The target was a TIGR03067 domain-containing protein from Pseudomonadota, and the sequence used may be a single domain of it.

Target sequence: MQARIDEELRKFQGTWVQIRCEADGVENPPDEFGDQPLTTFSGNTYVVTLPDGRVVLEGHFTIDPSREPSAVDWTDTCGTDRNRTFPAIYAFNGDQLMFVAADEGRERPKVFRSGRGETLRVHRRISPADAAR

The binder was a 117-residue nanobody (VHH), numbered sequentially along its chain rather than by an antibody scheme.

Starting sequence: QVQLVESGGGLVQAGDSLRLSCAASGRTSGIFRMGWFRQAPGKERERVASIYLNTDVIDYADSVKGRFTISRDNAKRTLYLQMNTLKPEDTAVYYCAAELRNYRTYWGQGTQVTVSS

A model of the two together, with the target as the first chain:
Amino acid sequence: MQARIDEELRKFQGTWVQIRCEADGVENPPDEFGDQPLTTFSGNTYVVTLPDGRVVLEGHFTIDPSREPSAVDWTDTCGTDRNRTFPAIYAFNGDQLMFVAADEGRERPKVFRSGRGETLRVHRRISPADAAR
Amino acid sequence: QVQLVESGGGLVQAGDSLRLSCAASGRTSGIFRMGWFRQAPGKERERVASIYLNTDVIDYADSVKGRFTISRDNAKRTLYLQMNTLKPEDTAVYYCAAELRNYRTYWGQGTQVTVSS
Repeated sequence: MQARIDEELRKFQGTWVQIRCEADGVENPPDEFGDQPLTTFSGNTYVVTLPDGRVVLEGHFTIDPSREPSAVDWTDTCGTDRNRTFPAIYAFNGDQLMFVAADEGRERPKVFRSGRGETLRVHRRISPADAAR
Repeated sequence: QVQLVESGGGLVQAGDSLRLSCAASGRTSGIFRMGWFRQAPGKERERVASIYLNTDVIDYADSVKGRFTISRDNAKRTLYLQMNTLKPEDTAVYYCAAELRNYRTYWGQGTQVTVSS
């Protein structure tokens, strides 16, 4: 189990940009705030940064690839949501990572579409050269 | 589940100052970002200022840098926009917005700011 988790964790590593979002079953318009935050996974931690490097969120995550769908738990380590855990599911498809997360206090999602209180996000991996740019 | 109520708008002369307030109520835990947006007649809505609540990272539109200051009071659950050296070009309806971590954005009803020359 641990070796499988370690191998799966390697798939997360690197920097990713969100390319699509859907909430409550409805595709959301472009980000109203206009930022393009990047998510970087290192080991079992995540850091969300603006393109200029400023940190806007950080936390850690755990995965369970033995579940169907594969499960991930996001736990923030900063801000007003510190130590709160958000249950989610994930899937990889080539250079894309899709996950569906539930609002706080809801059950883990079961399918890759957003129902009420759920958000689907699709991320694409950024090459190391592009991330350094 | 989050309600936002703006106040502090009005009619002022160029060069004056105004302070807008946005009171947040309901379940305000989980808010990831807050900001002020504005929309002038015939124009698209634009971001004026934003703040990331987890790390207090702040950004401003170029047109307001040095004149406007976003701030917040967590105890009162209130977001502020201090607007100094107002210009006629600042005339717009100003909206408070809050985005929850799960990509839900809530909007206030807006408050009118009118700056005469």

The site on the target included an acidic loop running through D31, E32, F33, G34 and D35, a strand carrying R54, V55, V56 and L57, and a neighbouring stretch from D76 to D81. Target D24, N28, D103, T119 and R121 lay within reach of the binder's CDR3.

All structures were computed, and every statement about binding rests on a prediction for the modelled interface, not on a measurement. Each variant was built on and compared with the incumbent, the best design up to that point.

## Variant 1: Y52N

Y52N, in CDR2, was predicted to be strongly deleterious. Binder Y52 had hydrogen-bonded to target D35 and rested against D35, L50 and V56. With asparagine there, no reliable binding pose emerged, so the new contacts could not be read. Asparagine can form hydrogen bonds, but it probably lacked the reach and broad ring surface needed to span the acidic loop and the hydrophobic residues beside it. The starting design remained the incumbent.

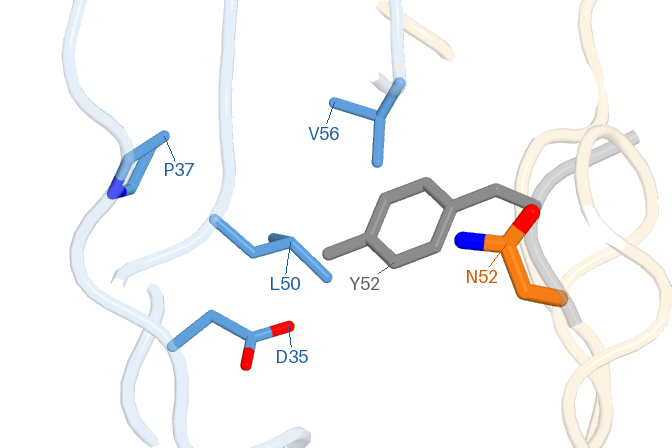
Binder Y52N near target D35, P37, L50 and V56, with the old side chain in gray, the new one in orange and target residues in blue. Throughout, dashed lines are the polar contacts of just the one model drawn; only those that persist from model to model count as bonds in the text.

## Variant 2: R33K

The CDR1 change R33K was predicted to be neutral. Binder R33 had formed salt bridges with target D31 and D35 while lying against F33. Lysine kept the D35 bridge and the F33 contact but lost D31. Elsewhere, binder N74 and A97 gained contacts with target T80 and F33, while hydrogen bonds from binder G30, R47 and I58 disappeared. Another long, positive side chain appeared to serve about as well, and the change was not kept.

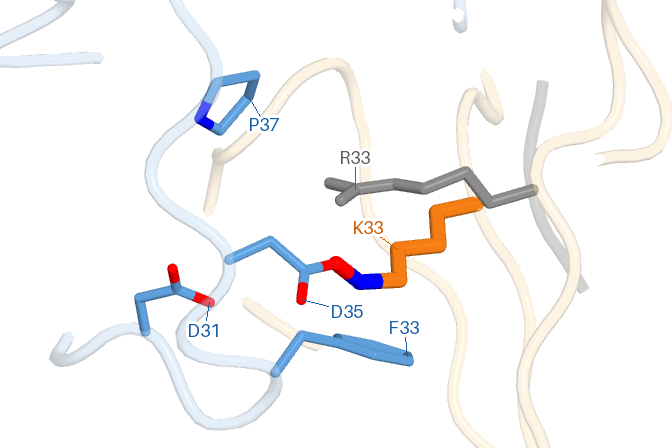
Binder R33K beside target D31, F33, D35 and P37.

## Variant 3: S50P and R101A

With S50P in CDR2 and R101A in CDR3, the modelled interaction got weaker. Proline touched target F33, as serine had. Binder R101 had made a salt bridge to target D76, a hydrogen bond to Y46 and nonpolar contacts with L57 and F86. Alanine retained only the backbone hydrogen bond to target R121. Losing the arginine was a plausible cause, although proline could also have strained the binder's backbone, and the pair did not separate these effects. Both changes were dropped.

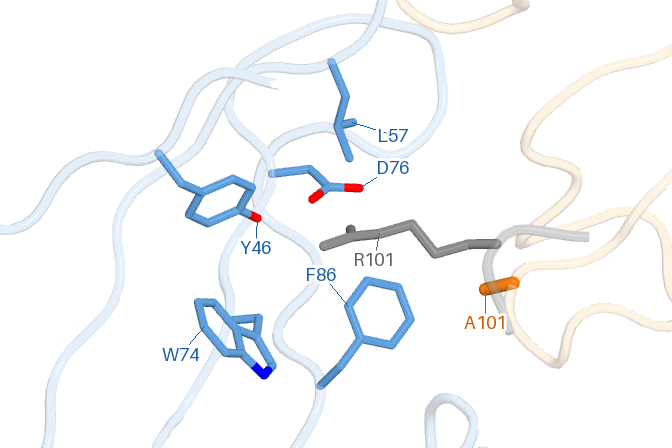
Binder R101A with target Y46, L57, W74, D76 and F86.

## Variant 4: S50R

S50R, in CDR2, was predicted to be beneficial. Serine had only leaned against target F33. Arginine kept that contact, hydrogen-bonded to the backbone of target F33 and G34, and lay along D35, forming a salt bridge with it. Binder R33 also gained a hydrogen bond to the G34 backbone, and binder A97 met F33.

An acidic loop with accessible carbonyls suits arginine, whose positive tip can donate several hydrogen bonds. These gains apparently outweighed its closeness to the like-charged target R54. This variant became the incumbent.

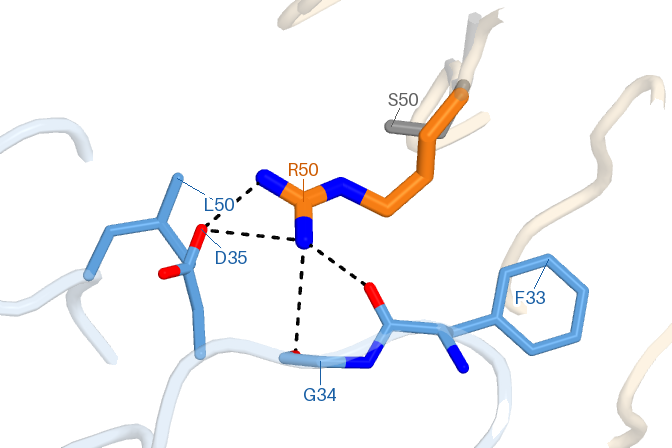
Binder S50R alongside target F33, G34, D35 and L50.

## Variant 5: G30K

Placing G30K in CDR1 left the modelled interaction about the same. The backbone of binder G30 had hydrogen-bonded to target D81. Lysine lost that bond and only grazed target D81, F86, D103 and E104. Despite the acidic neighbours it formed no salt bridge, which suggested that positive charge offered little without a well-placed partner. It was not carried forward.

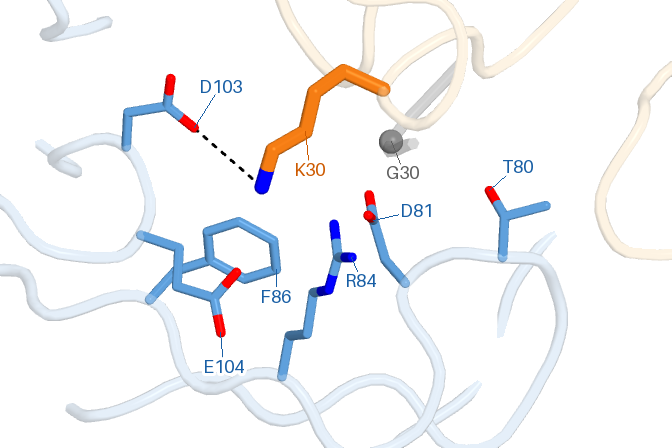
Binder G30K near target T80, D81, R84, F86, D103 and E104.

## Variant 6: R33M

The prediction for R33M, in CDR1, was harmful. In the incumbent, binder R33 formed a salt bridge with target D31, hydrogen-bonded to the G34 backbone and lay against F33. Methionine preserved only the F33 contact. Since lysine had been tolerated earlier, the likely requirement was a positive, hydrogen-bonding tip facing the acidic loop, which a nonpolar chain of similar length could not supply. Arginine stayed.

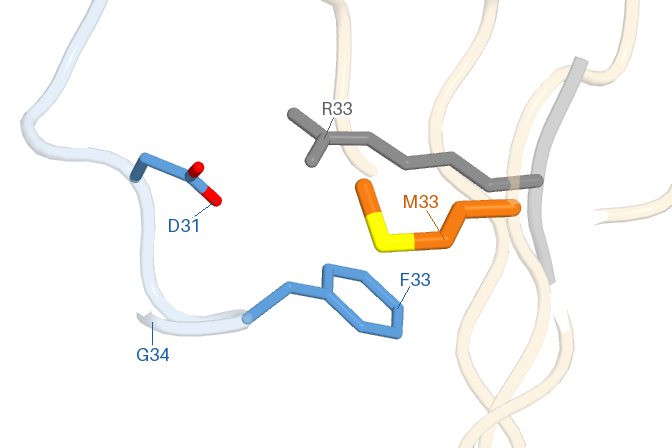
Binder R33M next to target D31, F33 and G34.

## Variant 7: S29D

S29D, in CDR1, was predicted to be harmless but no improvement. The hydrogen bond from binder S29 to target R84 became a salt bridge, while binder G30 lost its backbone bond to target D81. The gain and loss may have cancelled, or the bridge may have been worth little if water competed for both charges. The incumbent was unchanged.

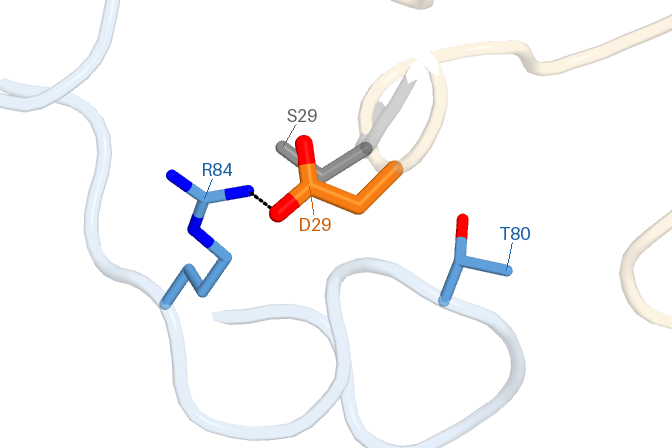
Binder S29D with target T80 and R84.

## Variant 8: V57Q

The modelled interaction got neither stronger nor weaker with V57Q in CDR2. Glutamine rested against target R54 and V56 just as valine had, and binder S29 picked up a hydrogen bond to target E104. The position seemed to accept a longer, polar side chain, perhaps because glutamine's methylene groups could supply similar contact. The change was set aside.

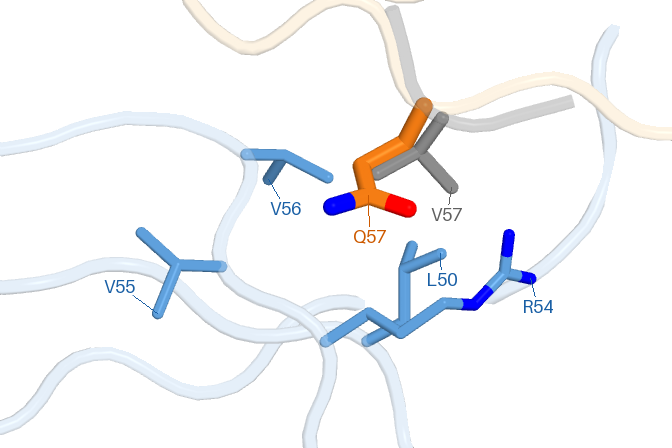
Binder V57Q near target L50, R54, V55 and V56.

## Variant 9: V57T and Y103G

Together, V57T in CDR2 and Y103G in CDR3 were predicted to be neutral. Threonine kept valine's contact with target R54 and exchanged the V56 contact for a hydrogen bond to the V55 backbone. Binder Y103 only brushed target T119 in this incumbent, whereas glycine made a backbone hydrogen bond to target N28.

Binder R47 gained a salt bridge to target D35, but binder G30, R33 and R50 lost hydrogen bonds involving target D81, G34 and F33, respectively. The rearranged contacts brought no net gain, and neither change was adopted here.

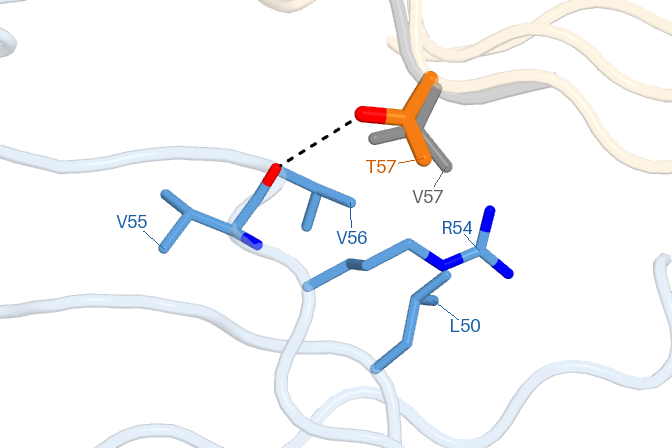
Binder V57T with target L50, R54, V55 and V56.

## Variant 10: A98Y and E99V

The adjacent CDR3 changes A98Y and E99V were predicted to be very harmful. Binder A98 had lightly touched target F33, and tyrosine found no lasting contact with the target. Valine lay against F33 as glutamate had, while binder R33 lost its hydrogen bond to the target G34 backbone.

These modest differences did not explain so large a drop. A bulky ring or a branched side chain at the base of CDR3 may have disturbed the loop, but neither was tested alone. Both were discarded.

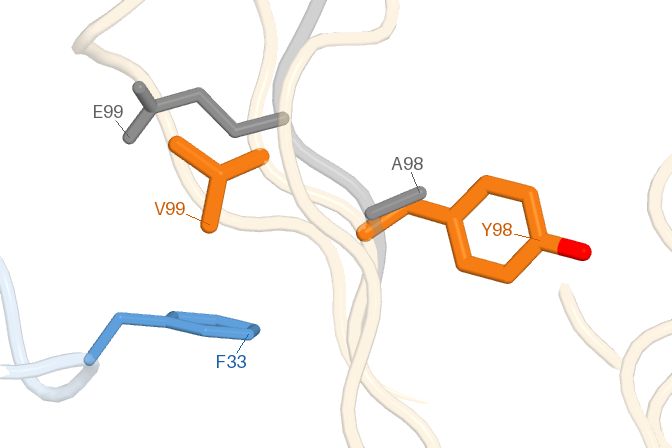
Binder E99V and A98Y beside target F33.

## Variant 11: N54A

The modelled interaction got stronger with N54A in CDR2. Binder N54 had sat against target C78 and G79 without a hydrogen bond, and alanine touched only C78. The gain therefore came with no new contact. One possible reading was that asparagine's amide gave up water without finding a partner, a cost that a small methyl group avoided. The variant, carrying S50R and N54A, became the incumbent.

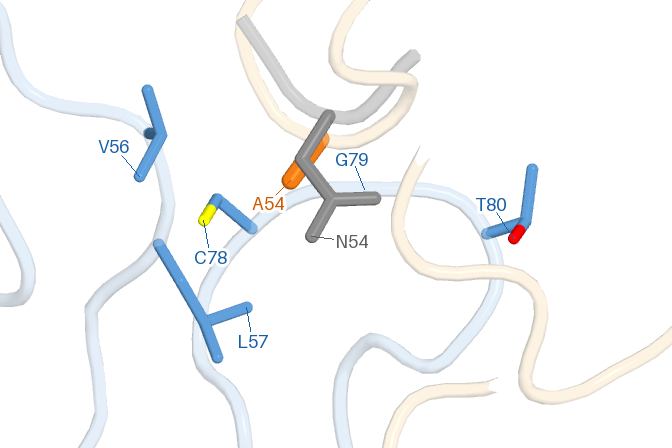
Binder N54A near target V56, L57, C78, G79 and T80.

## Variant 12: G35M

G35M, at the end of CDR1, made the modelled interaction much weaker. Binder G35 had scarcely reached target F33, and methionine pressed directly against it. Around that new contact, binder R33 lost its hydrogen bond to the target G34 backbone, binder F37 lost contact with target E32, and binder R47 no longer lay against F33. Glycine probably left room for the target's phenyl ring, so filling the space displaced the loop. Glycine was retained.

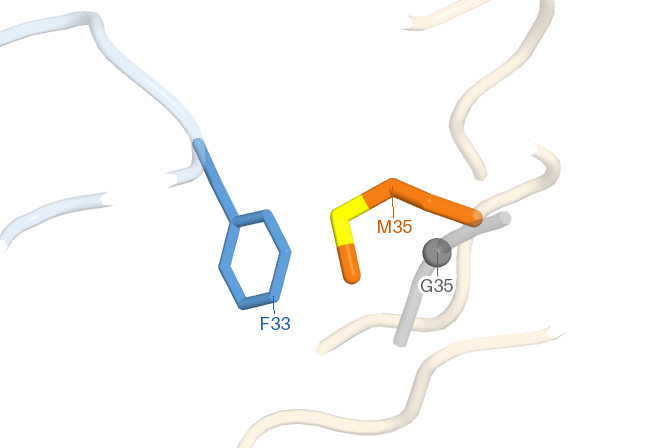
Binder G35M next to target F33.

## Variant 13: M34I and R101H

Combining M34I in CDR1 with R101H in CDR3 was predicted to be deleterious. Binder residue 34 made only marginal contact with target F33 in either form. Histidine at 101 kept the contact with target L57 but lost arginine's salt bridge to D76, its hydrogen bonds to Y46 and R121, and its contact with F86. Binder N102 gained a hydrogen bond to target D103.

Shorter and mostly uncharged, histidine looked a poor substitute, in line with the earlier alanine variant. An effect of M34I on the binder's core could not be excluded. The pair was dropped.

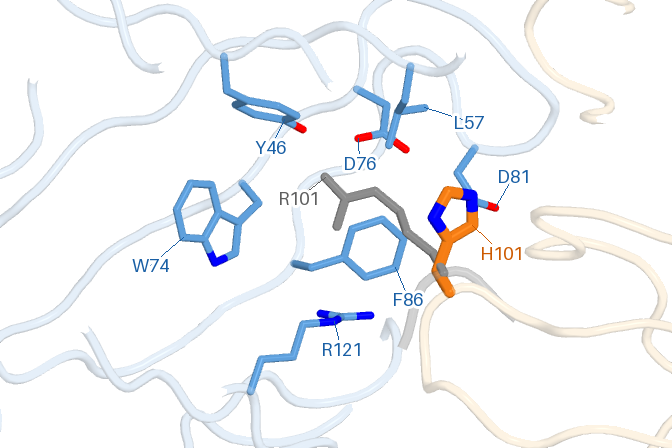
Binder R101H among target Y46, L57, W74, D76, D81, F86 and R121.

## Variant 14: G30S

On its own, G30S in CDR1 was predicted to be neutral. Serine gave up glycine's backbone hydrogen bond to target D81 and only skimmed D81, F86 and D103, while binder Y103 gained a backbone bond to target T119. As with lysine at this position, the D81 bond appeared dispensable. The incumbent stayed in place.

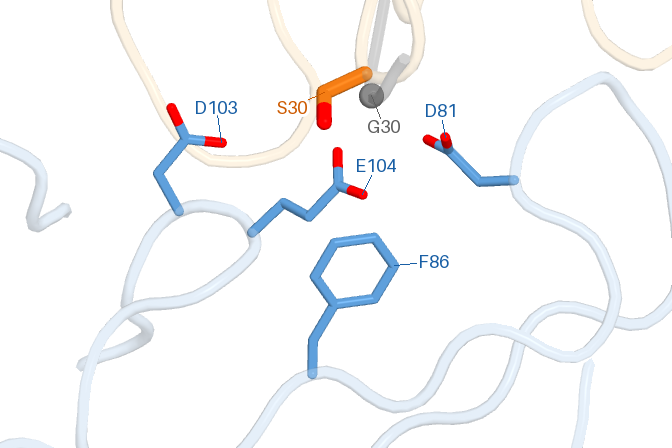
Binder G30S near target D81, F86, D103 and E104.

## Variant 15: G30S and Y103G

Pairing G30S in CDR1 with Y103G in CDR3 was predicted to be helpful. Serine again lost the bond to target D81, staying loosely near T80 and D81. Glycine at 103 replaced tyrosine's faint contact with target T119 by a backbone hydrogen bond to N28. Binder R47 gained a salt bridge to target D35, and binder R104 settled against target A23. In exchange, binder R33 lost its bond to target G34, and binder R101 lost contact with target F86.

Removing a little-used ring may have let CDR3 sit more comfortably. The comparison with G30S alone pointed to a role for Y103G, but Y103G had been neutral alongside V57T in an earlier incumbent, so its benefit may have depended on context. Both changes entered the incumbent.

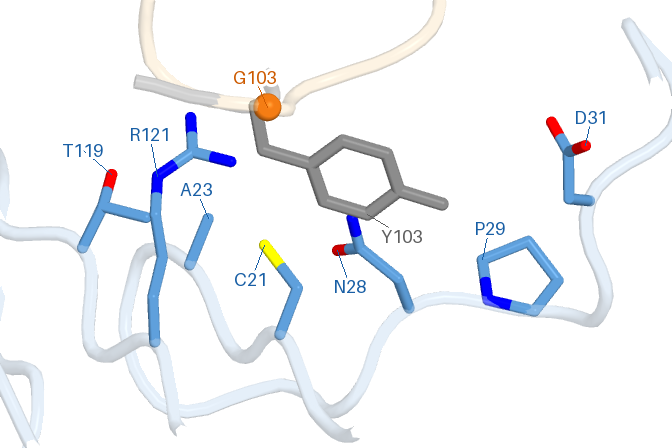
Binder Y103G with target C21, A23, N28, P29, D31, T119 and R121.

## Variant 16: A54I and E99M

A54I in CDR2 and E99M in CDR3 were together predicted to be strongly deleterious. Isoleucine extended alanine's contact with target C78 to G79. Binder E99 had rested against target F33, close to the like-charged D31, whereas methionine hardly reached F33. Binder R50 also lost its hydrogen bond to the target G34 backbone and its close contact along D35.

Removing an apparent charge repulsion thus did not rescue the pair. Glutamate may have helped position nearby binder arginines, or isoleucine may have crowded the target loop. The cause was unresolved, and neither change was kept.

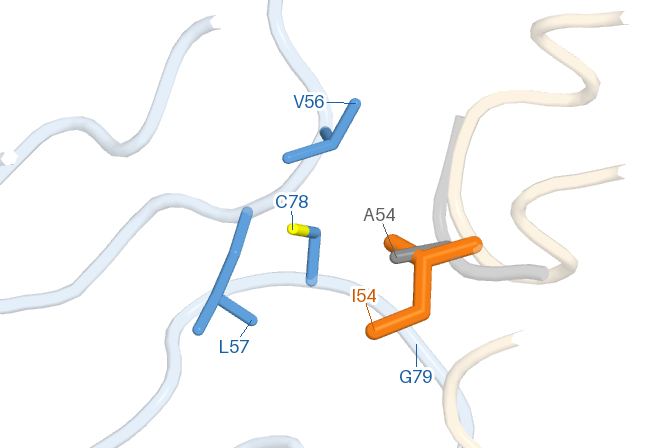
Binder A54I near target V56, L57, C78 and G79.

## Variant 17: F32Y

F32Y, in CDR1, made no appreciable difference to the modelled interaction. Both rings lay against target V56 and L57, and the added hydroxyl found no hydrogen-bond partner on the target. Elsewhere, binder R104 gained a salt bridge to target D103. The hydrophobic patch seemed to accept either aromatic residue, and phenylalanine stayed.

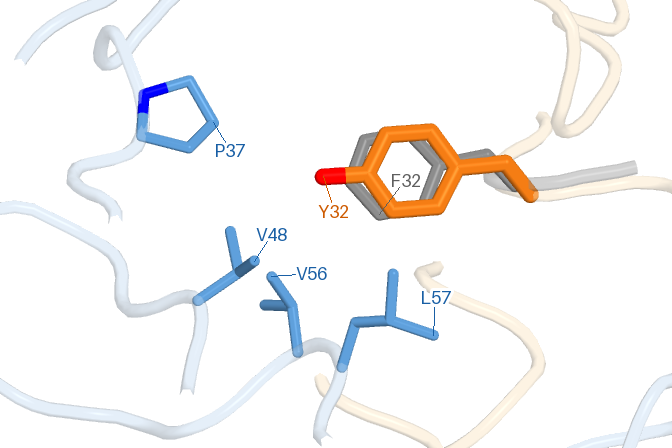
Binder F32Y beside target P37, V48, V56 and L57.

## Variant 18: R27H

The prediction for R27H, in CDR1, was neutral. Binder R27 had made only glancing contact with target E104, and histidine made none that persisted. Binder R104 again gained a salt bridge to target D103. Position 27 probably lay too far toward the rim to matter much, and the change was not adopted.

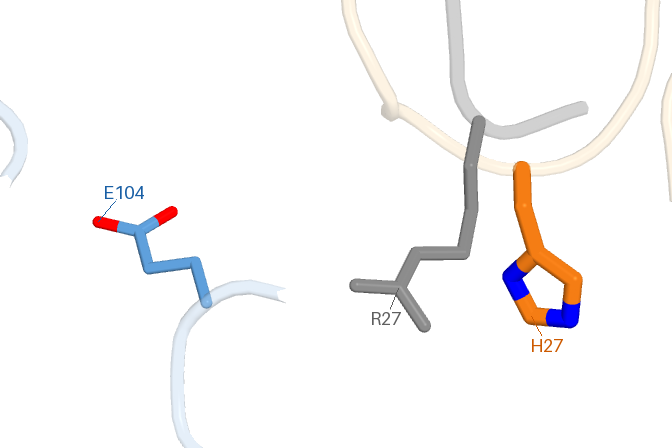
Binder R27H and target E104.

## The final design

The best design was variant 15, which differed from the start by G30S, S50R, N54A and Y103G. Its interface was modelled with confidence, and its predicted interaction was much stronger than that of the starting design.

Final sequence: QVQLVESGGGLVQAGDSLRLSCAASGRTSSIFRMGWFRQAPGKERERVARIYLATDVIDYADSVKGRFTISRDNAKRTLYLQMNTLKPEDTAVYYCAAELRNGRTYWGQGTQVTVSS

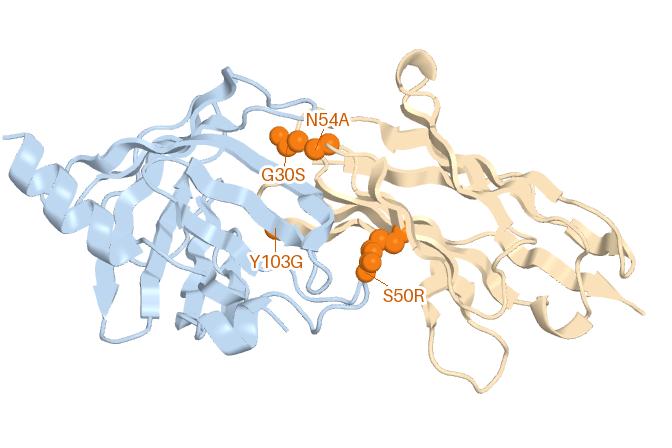
The whole final complex, with the target in pale blue, the binder in pale orange and the side chains that differ from the start as orange spheres.

## What the predictions favored

At the target's D31 to D35 loop, the predictions favored long, positive side chains around an open space for F33. Binder R50 engaged both D35 and the loop backbone, position 33 accepted arginine or lysine, and glycine at 35 appeared to provide the room. Binder F37, R45, R47 and W107 also contacted this loop, though they were never varied.

Against target L50, V56 and L57, the models favored tyrosine at binder 52 and either phenylalanine or tyrosine at 32. Alanine was preferred to asparagine at binder 54, facing target C78. Arginine at binder 101 suited target D76 and L57, although its replacements were tested only in pairs. Glycine at binder 103 allowed a backbone bond to target N28 and was favored in combination with S30. Binder positions 27, 29, 30 and 57 tolerated the substitutions tried.

The predictions argued against shrinking binder Y52 to asparagine, removing the charge at 33, filling the space at 35, and the paired changes that replaced R101 or E99. Added contacts alone were a poor guide: the favored designs put positive charge where it had well-placed partners and left the target's loops room to fit.